Student: The target is Immunity protein 10 from Alloalcanivorax: MNATRVTFHARSVVLDHPEGFCYLLGFADDPENPERYLVLQRDFEALEAVEEAPGYYLEWCDPEHGGWGGVDTVTQTADALTLTFEAAVGEMLGLRCLTITFDAGGVDDATLSARLERMFRDCGVRLSLL
The starting antibody Fv is: VH: EVQLVESGGGLVKPGGSLKLSCAASGFTIFLFNMSWVRQSPEKRLEWVAEVGRFKNDKYYPDTLTGRFTISRDNAKNTLYLEMTSLRSEDTAMYYCASSVLGIDYWGQGTLVTVSA VL: DIVMTQSPSSLAVSVGEKVTMSCRSSQSLFKEKLNIYFLAWFQQKPGQSPKMLIYWASRRFSGVPDRFTGSGSGTDFTLTISSVQAEDLAVYYCKQSYDGYTFGGGTKLEIK

This is the structural model for those sequences.
């Protein structure tokens, strides 16, 4: 198993919740031609409150690596975000630990913290947020 | 408010060319699959192009390959469709759409009429 | 290409009646890795663009009334309107997004 620790600098950070779509968090090294990216997505099922929610979708660098859940911990620090993964998902992704860095002041800490809490609510993810 | 606004349609003669635009607001197109779908006068819906969020891969149905080109400008939050060698059967309302995991939002459309 | 077949092509009902329409695909729309049926239903009212009603075969899109129910699996899917309202006058399309996109021919709903 060749799981690694990866750090990349995000030149694009997307914190979107388009009406009628979903909650979306996107981090990419290059917004025009990304080599490294993480996408987290959660539909608006909480607003419907009718059916079992599928949780959050996670995609690292490749749609073939997309799937439901798999994050173990999330730690937010000033200008950085670090994720660890459950063993099976980490093995599939080849990724033990992911650190995403941002330009100083490039992401509002309170906004990102609120979006992470909403993304991972009731999904068993251990959060250490600002 | 989420909006996709198509423009650039019009009347064109067979063999001609058009470039359609789709301006997005209220969300960032970068991390969405973006597509063009057309609706014929007979109300038949047909997918004509898609650009994926990962590596900007572009996809077309076999019958349209070589005549239509999809592209996007993430800085302008705008999607494009360049159409060449237009034929009368290309007459349709052209819709811009964004999609993630099969969940779609569509614009209002722009009409293309190909007539002698 | 995946062929999508809708039936009936049209129907007319009175307000308050139940409507059922079907959509059949030429192959399964289930992606096992994601546990999703890539089948959606759209409503197109006169003079409007198509709008999503149902995604993943059975999930209602935000704001869609609960009288609209999607069901089915594999290759056979159904849209049900439990008590038709006057504003439901529209053409209803199914769409697969399993491999590319293809659409059914539509079911036109008219109000008597």
């Amino acid at each position: 198993m060749n799981a690694t620790r990866v750090t990349f600098h995000a030149r694009s950070v997307v914190l979107d919740h388009p009406e009628g779509f979903c909650y979306l968090l996107g981090f990419a090294d290059d917004p025009e031609n990304p080599e490294r990216y993480l996408v987290l997505q959660r539909d608006f099922e909480a607003l419907e409150a009718v059916e079992e929610a599928p949780g959050y979708y996670l995609e690292w660098c490749d749609p073939e690596h997309g799937g439901w859940g798999g994050v173990d911990t999330v730690t937010q620090t000033a200008d950085a975000l670090t994720l660890t993964f459950e063993a099976a998902v980490g093995e599939m992704l080849g990724l033990r630990c992911l650190t995403i860095t941002f330009d100083a002041g490039g992401v509002d800490d309170a906004t990102l913290s609120a979006r992470l809490e909403r993304m991972f609510r009731d999904c068993g993810v251990r959060l250490s947020l600002l | 408010e989420v909006q996709l606004v198509e423009s650039g349609g019009g009347l064109v003669k067979p063999g001609g060319s058009l470039k359609l635009s789709c301006a997005a607001s209220g969300f960032t197109i970068f991390l969405f699959n973006m597509s063009w779908v057309r609706q014929s006068p007979e109300k038949r819906l047909e997918w004509v192009a898609e650009v994926g969020r990962f590596k900007n891969d572009k996809y077309y149905p076999d019958t349209l390959t070589g005549r239509f080109t999809i592209s996007r400008d993430n800085a302008k939050n705008t999607l494009y469709l360049e159409m060449t060698s237009l034929r009368s059967e290309d007459t349709a309302m052209y819709y811009c759409a964004s999609s993630v995991l099969g969940i779609d939002y569509w614009g209002q459309g722009t009409l293309v009429t190909v007539s002698a | 290409d995946i062929v999508m077949t809708q039936s009936p092509s049209s129907l007319a009902v009175s307000v308050g009646e139940k409507v059922t329409m079907s959509c059949r695909s030429s192959q399964s729309l289930f992606k096992e890795k994601l546990n999703i049926y890539f089948l959606a239903w759209f409503q197109q009212k006169p003079g409007q663009s198509p709008k999503m009603l149902i995604y993943w075969a059975s999930r209602r899109f935000s704001g869609v009334p609960d009288r609209f129910t999607g069901s089915g699996s594999g290759t056979d899917f159904t849209l049900t309107i439990s008590s038709v309202q006057a504003e439901d006058l529209a053409v209803y399309y199914c769409k697969q997004s399993y491999d590319g996109y293809t659409f059914g021919g539509g079911t036109k709903l008219e109000i008597k």

Tutor: All structures here, and every gain or loss in binding, are computed predictions that no measurement has confirmed.

Student: Numbering each chain sequentially, what happens with HC Val100 to Thr? The valine, in CDR-H3, rests against target Gln41.

Tutor: The variant is a better predicted binder and becomes the running best. Thr100 keeps that packing and adds a hydrogen bond to Gln41, which HC Leu101 now touches too. Threonine is shaped like valine, so it probably supplies a polar partner without crowding the site.

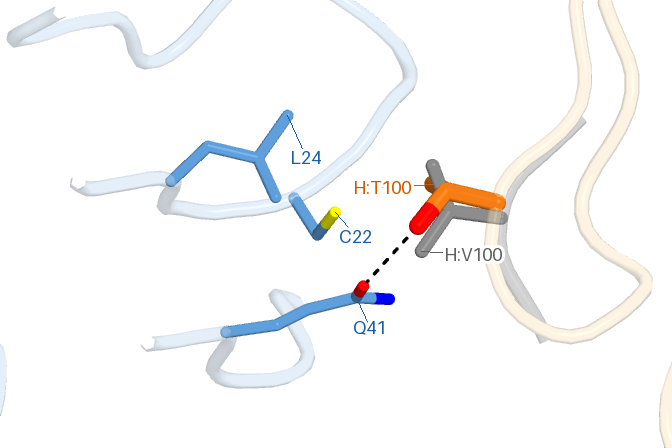
HC Val100 to Thr, with the old side chain gray, the new one orange, and target Cys22, Leu24 and Gln41 blue. Only one of the repeated predictions is pictured each time, with dashes for its possible hydrogen bonds; the description keeps to bonds found in a majority of the models.

Student: What about HC Phe54 to Leu, HC Asn56 to Arg and LC Lys33 to Asp? Phe54 lies against target Tyr37 and Val39, while Asn56 and Lys33 hydrogen-bond to the target backbone at Glu32 and Glu64, respectively.

Tutor: That makes a much poorer predicted binder, with no reliable placement on the target. Losing an aromatic ring or bringing aspartate near Glu64 could hurt, but the causes cannot be separated.

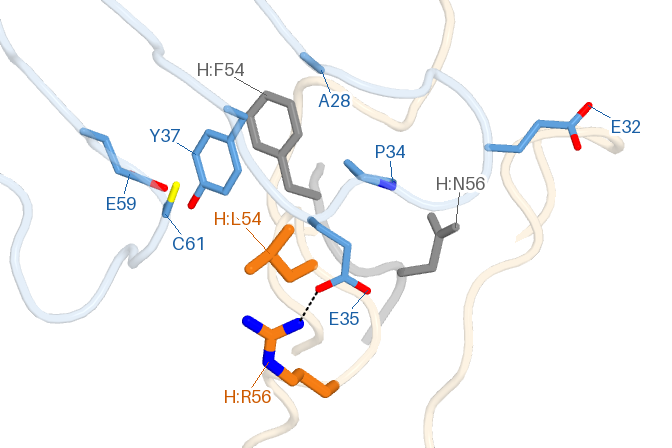
HC Phe54 to Leu and Asn56 to Arg, with target residues including Glu32 and Tyr37.

Student: Suppose we combine HC Ser98 to Asp, HC Leu101 to His and LC Ser62 to Tyr. Ser98 grazes target Phe21, Leu101 meets Gln41 and Tyr57, and Ser62 sits against Gly20.

Tutor: The result is a far poorer predicted binder whose position is too uncertain to read contacts from. Larger side chains may not fit where the serines sit, or histidine may replace leucine's nonpolar surface badly.

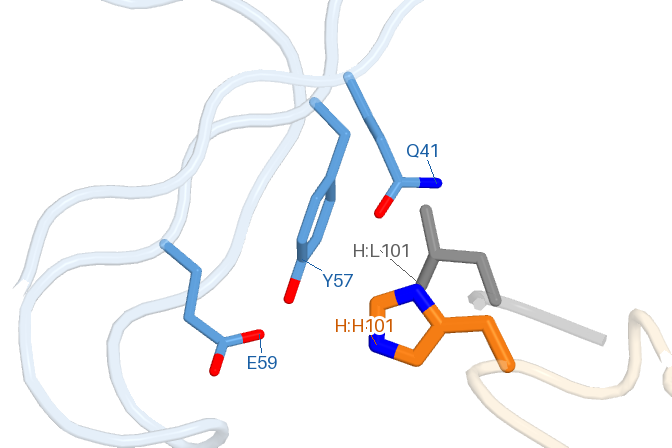
HC Leu101 to His, with target Gln41, Tyr57 and Glu59.

Student: How do HC Phe30 to Leu, HC Asn33 to Ser and HC Thr100 to Val fare together? Phe30 covers target Ser12, Val14, Ala28 and Pro31, Asn33 has no lasting contact, and Thr100 bonds to Gln41.

Tutor: Predicted binding is about the same, so Thr100 stays. Leu30 reaches only Pro31, Ser33 remains unengaged, and Val100 packs without the hydrogen bond. HC Thr28 also loses its backbone bond to target Asp16. New packing, HC Phe32 on target Pro18 and HC Ile103 on Phe21, may compensate.

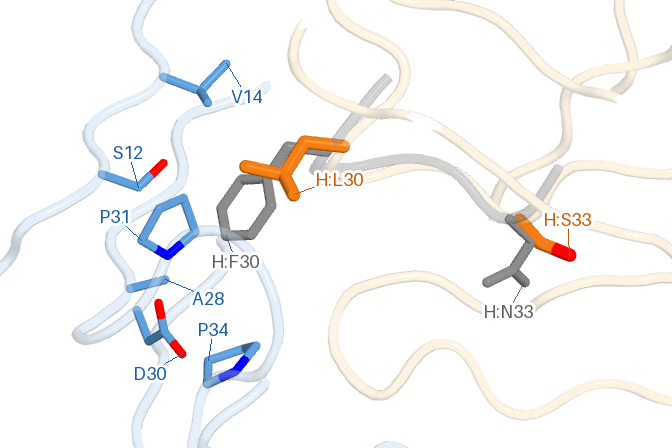
HC Phe30 to Leu and Asn33 to Ser, with target residues including Val14, Ala28 and Pro31.

Student: And HC Phe54 to Gly, HC Leu101 to Asp and LC Ile36 to Leu? The old side chains pack against target Tyr37 and Val39, Gln41 and Tyr57, and Trp68, respectively.

Tutor: This is a much poorer predicted binder. The antibody shifts, all the new residues merely brush the target, and HC Thr28 lets go of Val14 and Asp16, though a few contacts form elsewhere. Stripping hydrophobic surface from both CDR-H2 and CDR-H3 plausibly loosens the fit.

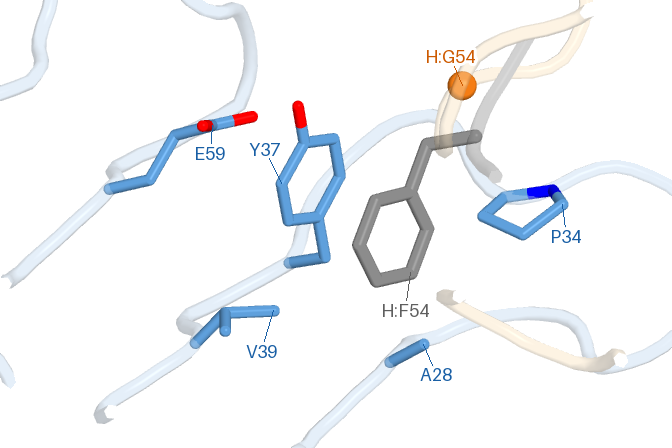
HC Phe54 to Gly, with target residues including Pro34, Tyr37 and Val39.

Student: What of HC Thr100 to Glu with HC Ile103 to Asp? Thr100 bonds to target Gln41, and Ile103 only skims Phe21 and Gln41.

Tutor: Together they give a far poorer predicted binder, without a dependable bound arrangement. My inference is that carboxylates are costly to bury near Phe21 and unwelcome on an already acidic target.

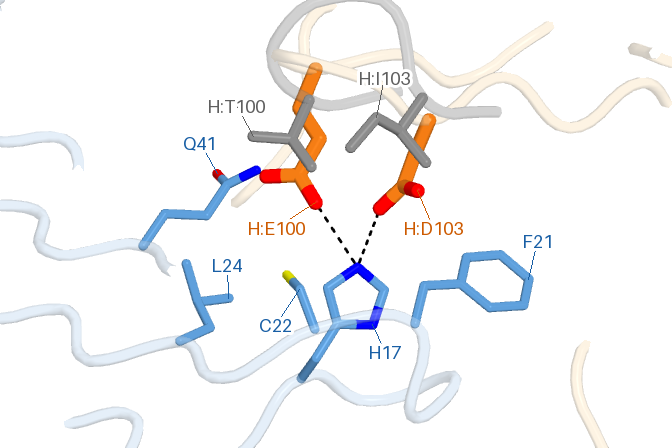
HC Thr100 to Glu and Ile103 to Asp, with target residues including Phe21, Leu24 and Gln41.

Student: Consider HC Phe54 to Trp with HC Asp104 to Tyr. Phe54 sits on target Tyr37 and Val39, and Asp104 hardly reaches Phe21.

Tutor: It is neither a better nor a poorer predicted binder, and the running best stands. Trp54 keeps Tyr37 and trades Val39 for Cys61, Asp62 and Pro63, while Tyr104 stays peripheral. A larger ring apparently finds comparable packing here.

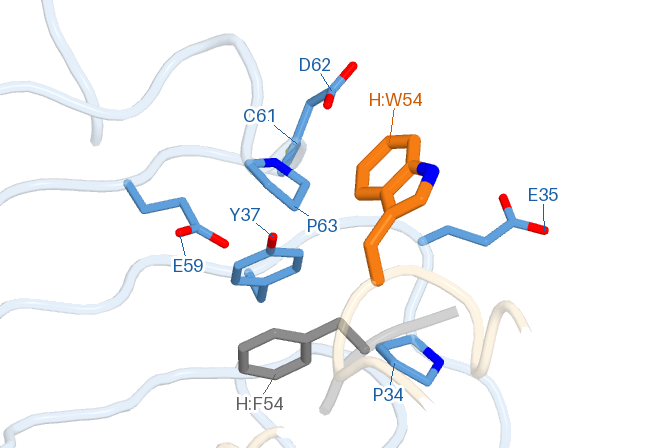
HC Phe54 to Trp, with target residues including Tyr37, Cys61, Asp62 and Pro63.

Student: What does HC Thr100 to His do alone, given threonine's packing and hydrogen bond with target Gln41?

Tutor: It yields a poorer predicted binder. His100 still bonds to Gln41 and also reaches Tyr57, but other packing disappears: HC Phe30 with target Pro31, HC Leu101 with Gln41, and LC Phe61 with Gly20. The rigid ring may nudge the surrounding interface out of place.

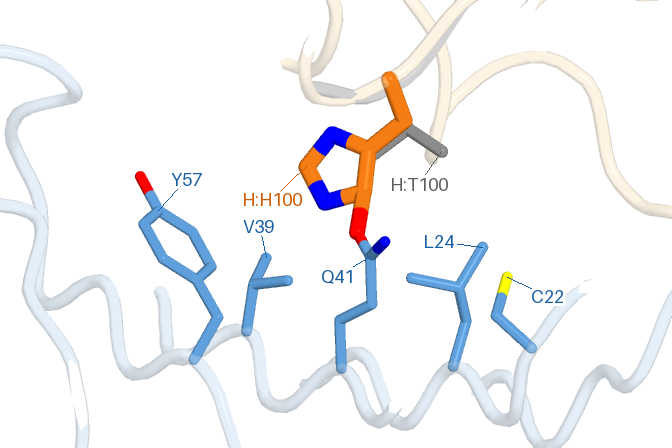
HC Thr100 to His, with target residues including Leu24, Gln41 and Tyr57.

Student: Take HC Phe30 to Met, HC Lys55 to Val and HC Ile103 to Arg. Phe30 spans target Ser12, Val14, Ala28 and Pro31. Lys55 only brushes Asn33, Pro34 and Cys61, as Ile103 does Phe21 and Gln41.

Tutor: This variant is a better predicted binder, and all its changes carry forward. Arg103 packs against Phe21, hydrogen-bonds to its backbone and forms a salt bridge with target Asp43. Val55 meets Tyr37, and Met30 retains Ser12 and Pro31. Nearby contacts rearrange, with LC Tyr55 losing its bond to Asp43. Arginine's long stem and positive tip look well suited here, but its contribution is not isolated.

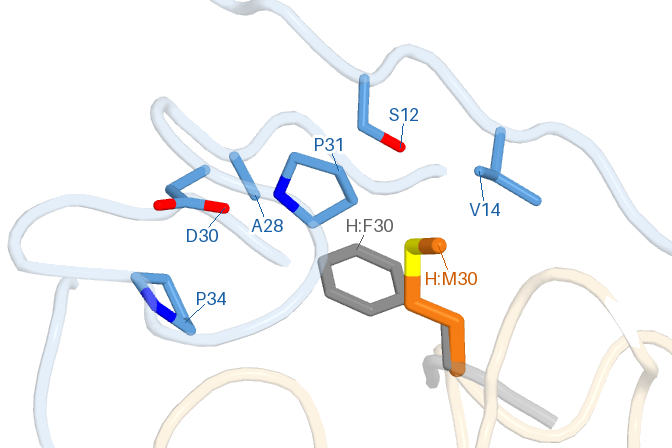
HC Phe30 to Met, with target residues including Ser12, Val14, Ala28 and Pro31.

Student: How about HC Arg53 to Met, HC Asp104 to Ile and LC Ile36 to Thr? Arg53 touches target Val39 and forms a salt bridge with Glu59. The others now just graze Phe21 and Trp68, respectively.

Tutor: We get a much poorer predicted binder, which is set aside. Met53 keeps Val39 but cannot pair with Glu59, Ile104 remains marginal, and Thr36 has no stable contact. The lost salt bridge is the likeliest cause, though the other changes could contribute.

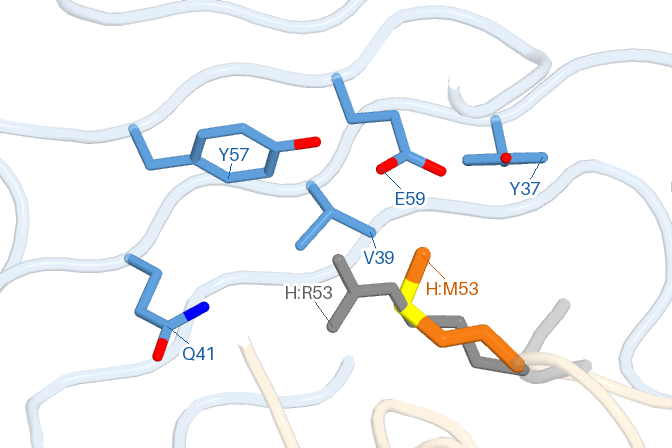
HC Arg53 to Met, with target residues including Val39 and Glu59.

Student: And HC Leu31 to Arg with HC Phe54 to Tyr? Leu31 lies on target Val14 and Leu24, and Phe54 now nestles among Gly26, Ala28, Pro34, Tyr37 and Val39.

Tutor: The pair makes a far poorer predicted binder, and no trustworthy complex emerges. Both changes put polar groups into largely nonpolar surroundings, so burying either the charge or the hydroxyl could be responsible.

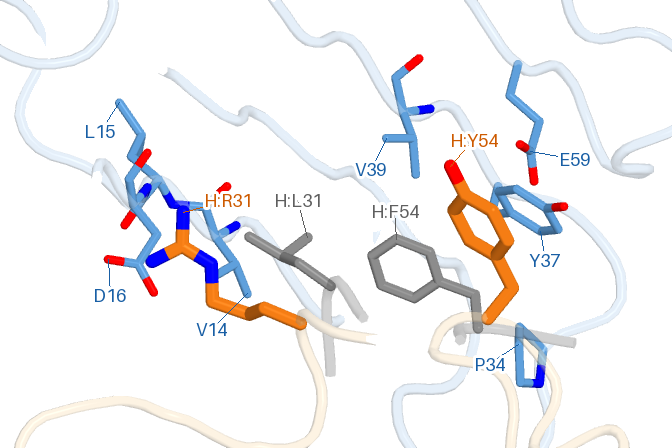
HC Phe54 to Tyr and Leu31 to Arg, laid onto the earlier design's pose, with target residues including Val14, Tyr37 and Val39.

Student: What follows from HC Gly52 to Gln with HC Val55 to Lys? Gly52 makes no consistent contact, and Val55 leans on target Tyr37.

Tutor: A better predicted binder results, and it becomes the running best. Gln52 reaches target Pro63. The restored Lys55 packs along Glu35 and Tyr37 and hydrogen-bonds to the Cys61 backbone. HC Asn56 gains a bond to target Asn33, although HC Arg53 leaves Val39. Lysine hardly engaged here earlier, so its benefit may depend on the changes around it.

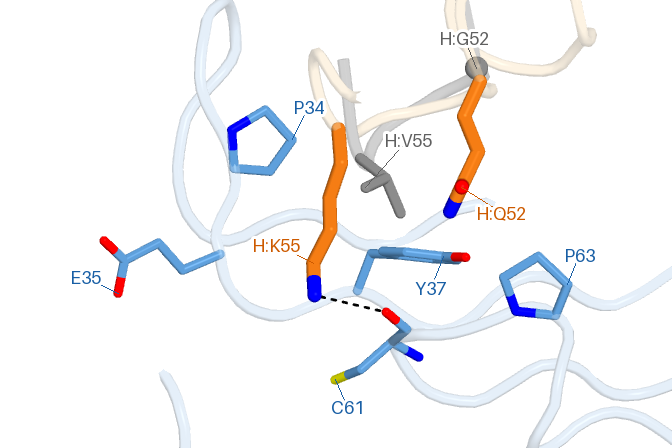
HC Val55 to Lys and Gly52 to Gln, with target residues including Glu35, Tyr37, Cys61 and Pro63.

Student: What about LC Lys33 to Met? The lysine bonds to the backbone of target Glu64 and touches Met92.

Tutor: The variant is a comparable predicted binder, so lysine stays. Met33 holds no lasting contact, which suggests that the lysine's interactions add little, perhaps because water competes for them.

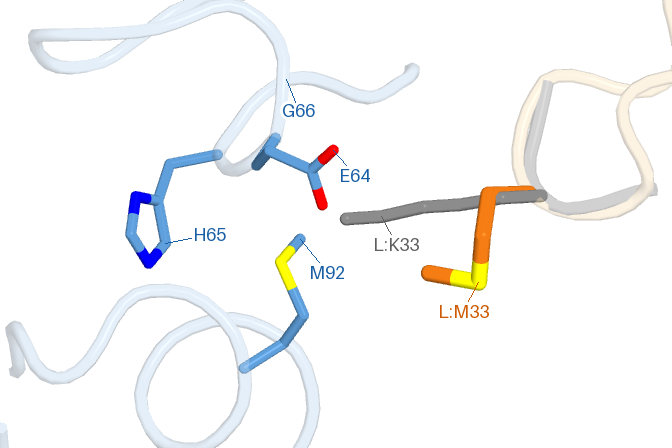
LC Lys33 to Met, with target Glu64, His65, Gly66 and Met92.

Student: And HC Thr100 to Leu? Threonine now packs against target Phe21 and Gln41, still bonding to the latter.

Tutor: Predicted binding is essentially unchanged, and threonine is kept. Leu100 gives up the hydrogen bond but adds packing on Leu24. HC Met30 gains target Ala28, while HC Leu101 loses Gln41 and Trp68. Extra nonpolar contact seems to offset the losses, so the bond looks useful but replaceable.

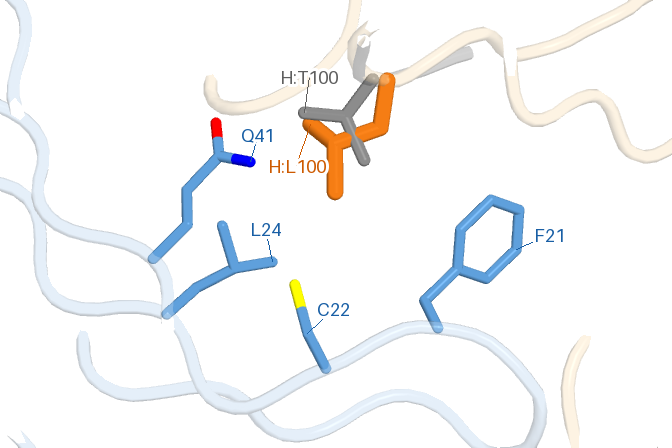
HC Thr100 to Leu, with target Phe21, Cys22, Leu24 and Gln41.

Student: Which design comes out best overall?

Tutor: It has HC Phe30 to Met, Gly52 to Gln, Val100 to Thr and Ile103 to Arg, with the LC unchanged. It is a far better predicted binder than the start, with a confidently modelled interface: VH: EVQLVESGGGLVKPGGSLKLSCAASGFTIMLFNMSWVRQSPEKRLEWVAEVQRFKNDKYYPDTLTGRFTISRDNAKNTLYLEMTSLRSEDTAMYYCASSTLGRDYWGQGTLVTVSA VL: DIVMTQSPSSLAVSVGEKVTMSCRSSQSLFKEKLNIYFLAWFQQKPGQSPKMLIYWASRRFSGVPDRFTGSGSGTDFTLTISSVQAEDLAVYYCKQSYDGYTFGGGTKLEIK

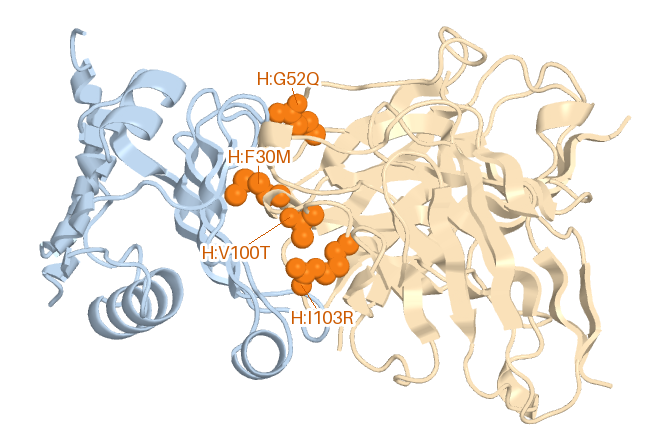
The final complex, with the target pale blue, the binder pale orange and side chains that differ from the start as orange spheres.

Student: So what does this target want?

Tutor: The predictions favor hydrophobic packing bordered by well-placed positive charges. HC Leu31 and Phe32 cover target Val14, Pro18, Phe21 and Leu24, and HC Leu101 meets Tyr57 and Trp68. HC position 54 suits phenylalanine, or apparently tryptophan, against Tyr37. HC Arg53 and Arg103 pair with Glu59 and Asp43, while HC Gln52 and Lys55 extend the interface to Pro63 and Cys61. Beside Gln41, HC position 100 favors threonine or leucine, whereas histidine does worse. HC position 30 and LC position 33 look more forgiving.

The predictions argue against adding acidic residues to CDR-H3, shrinking HC Phe54, putting polar groups at HC positions 31 and 54, or removing the charge of HC Arg53. Those warnings all come from combined changes, so each is an inference.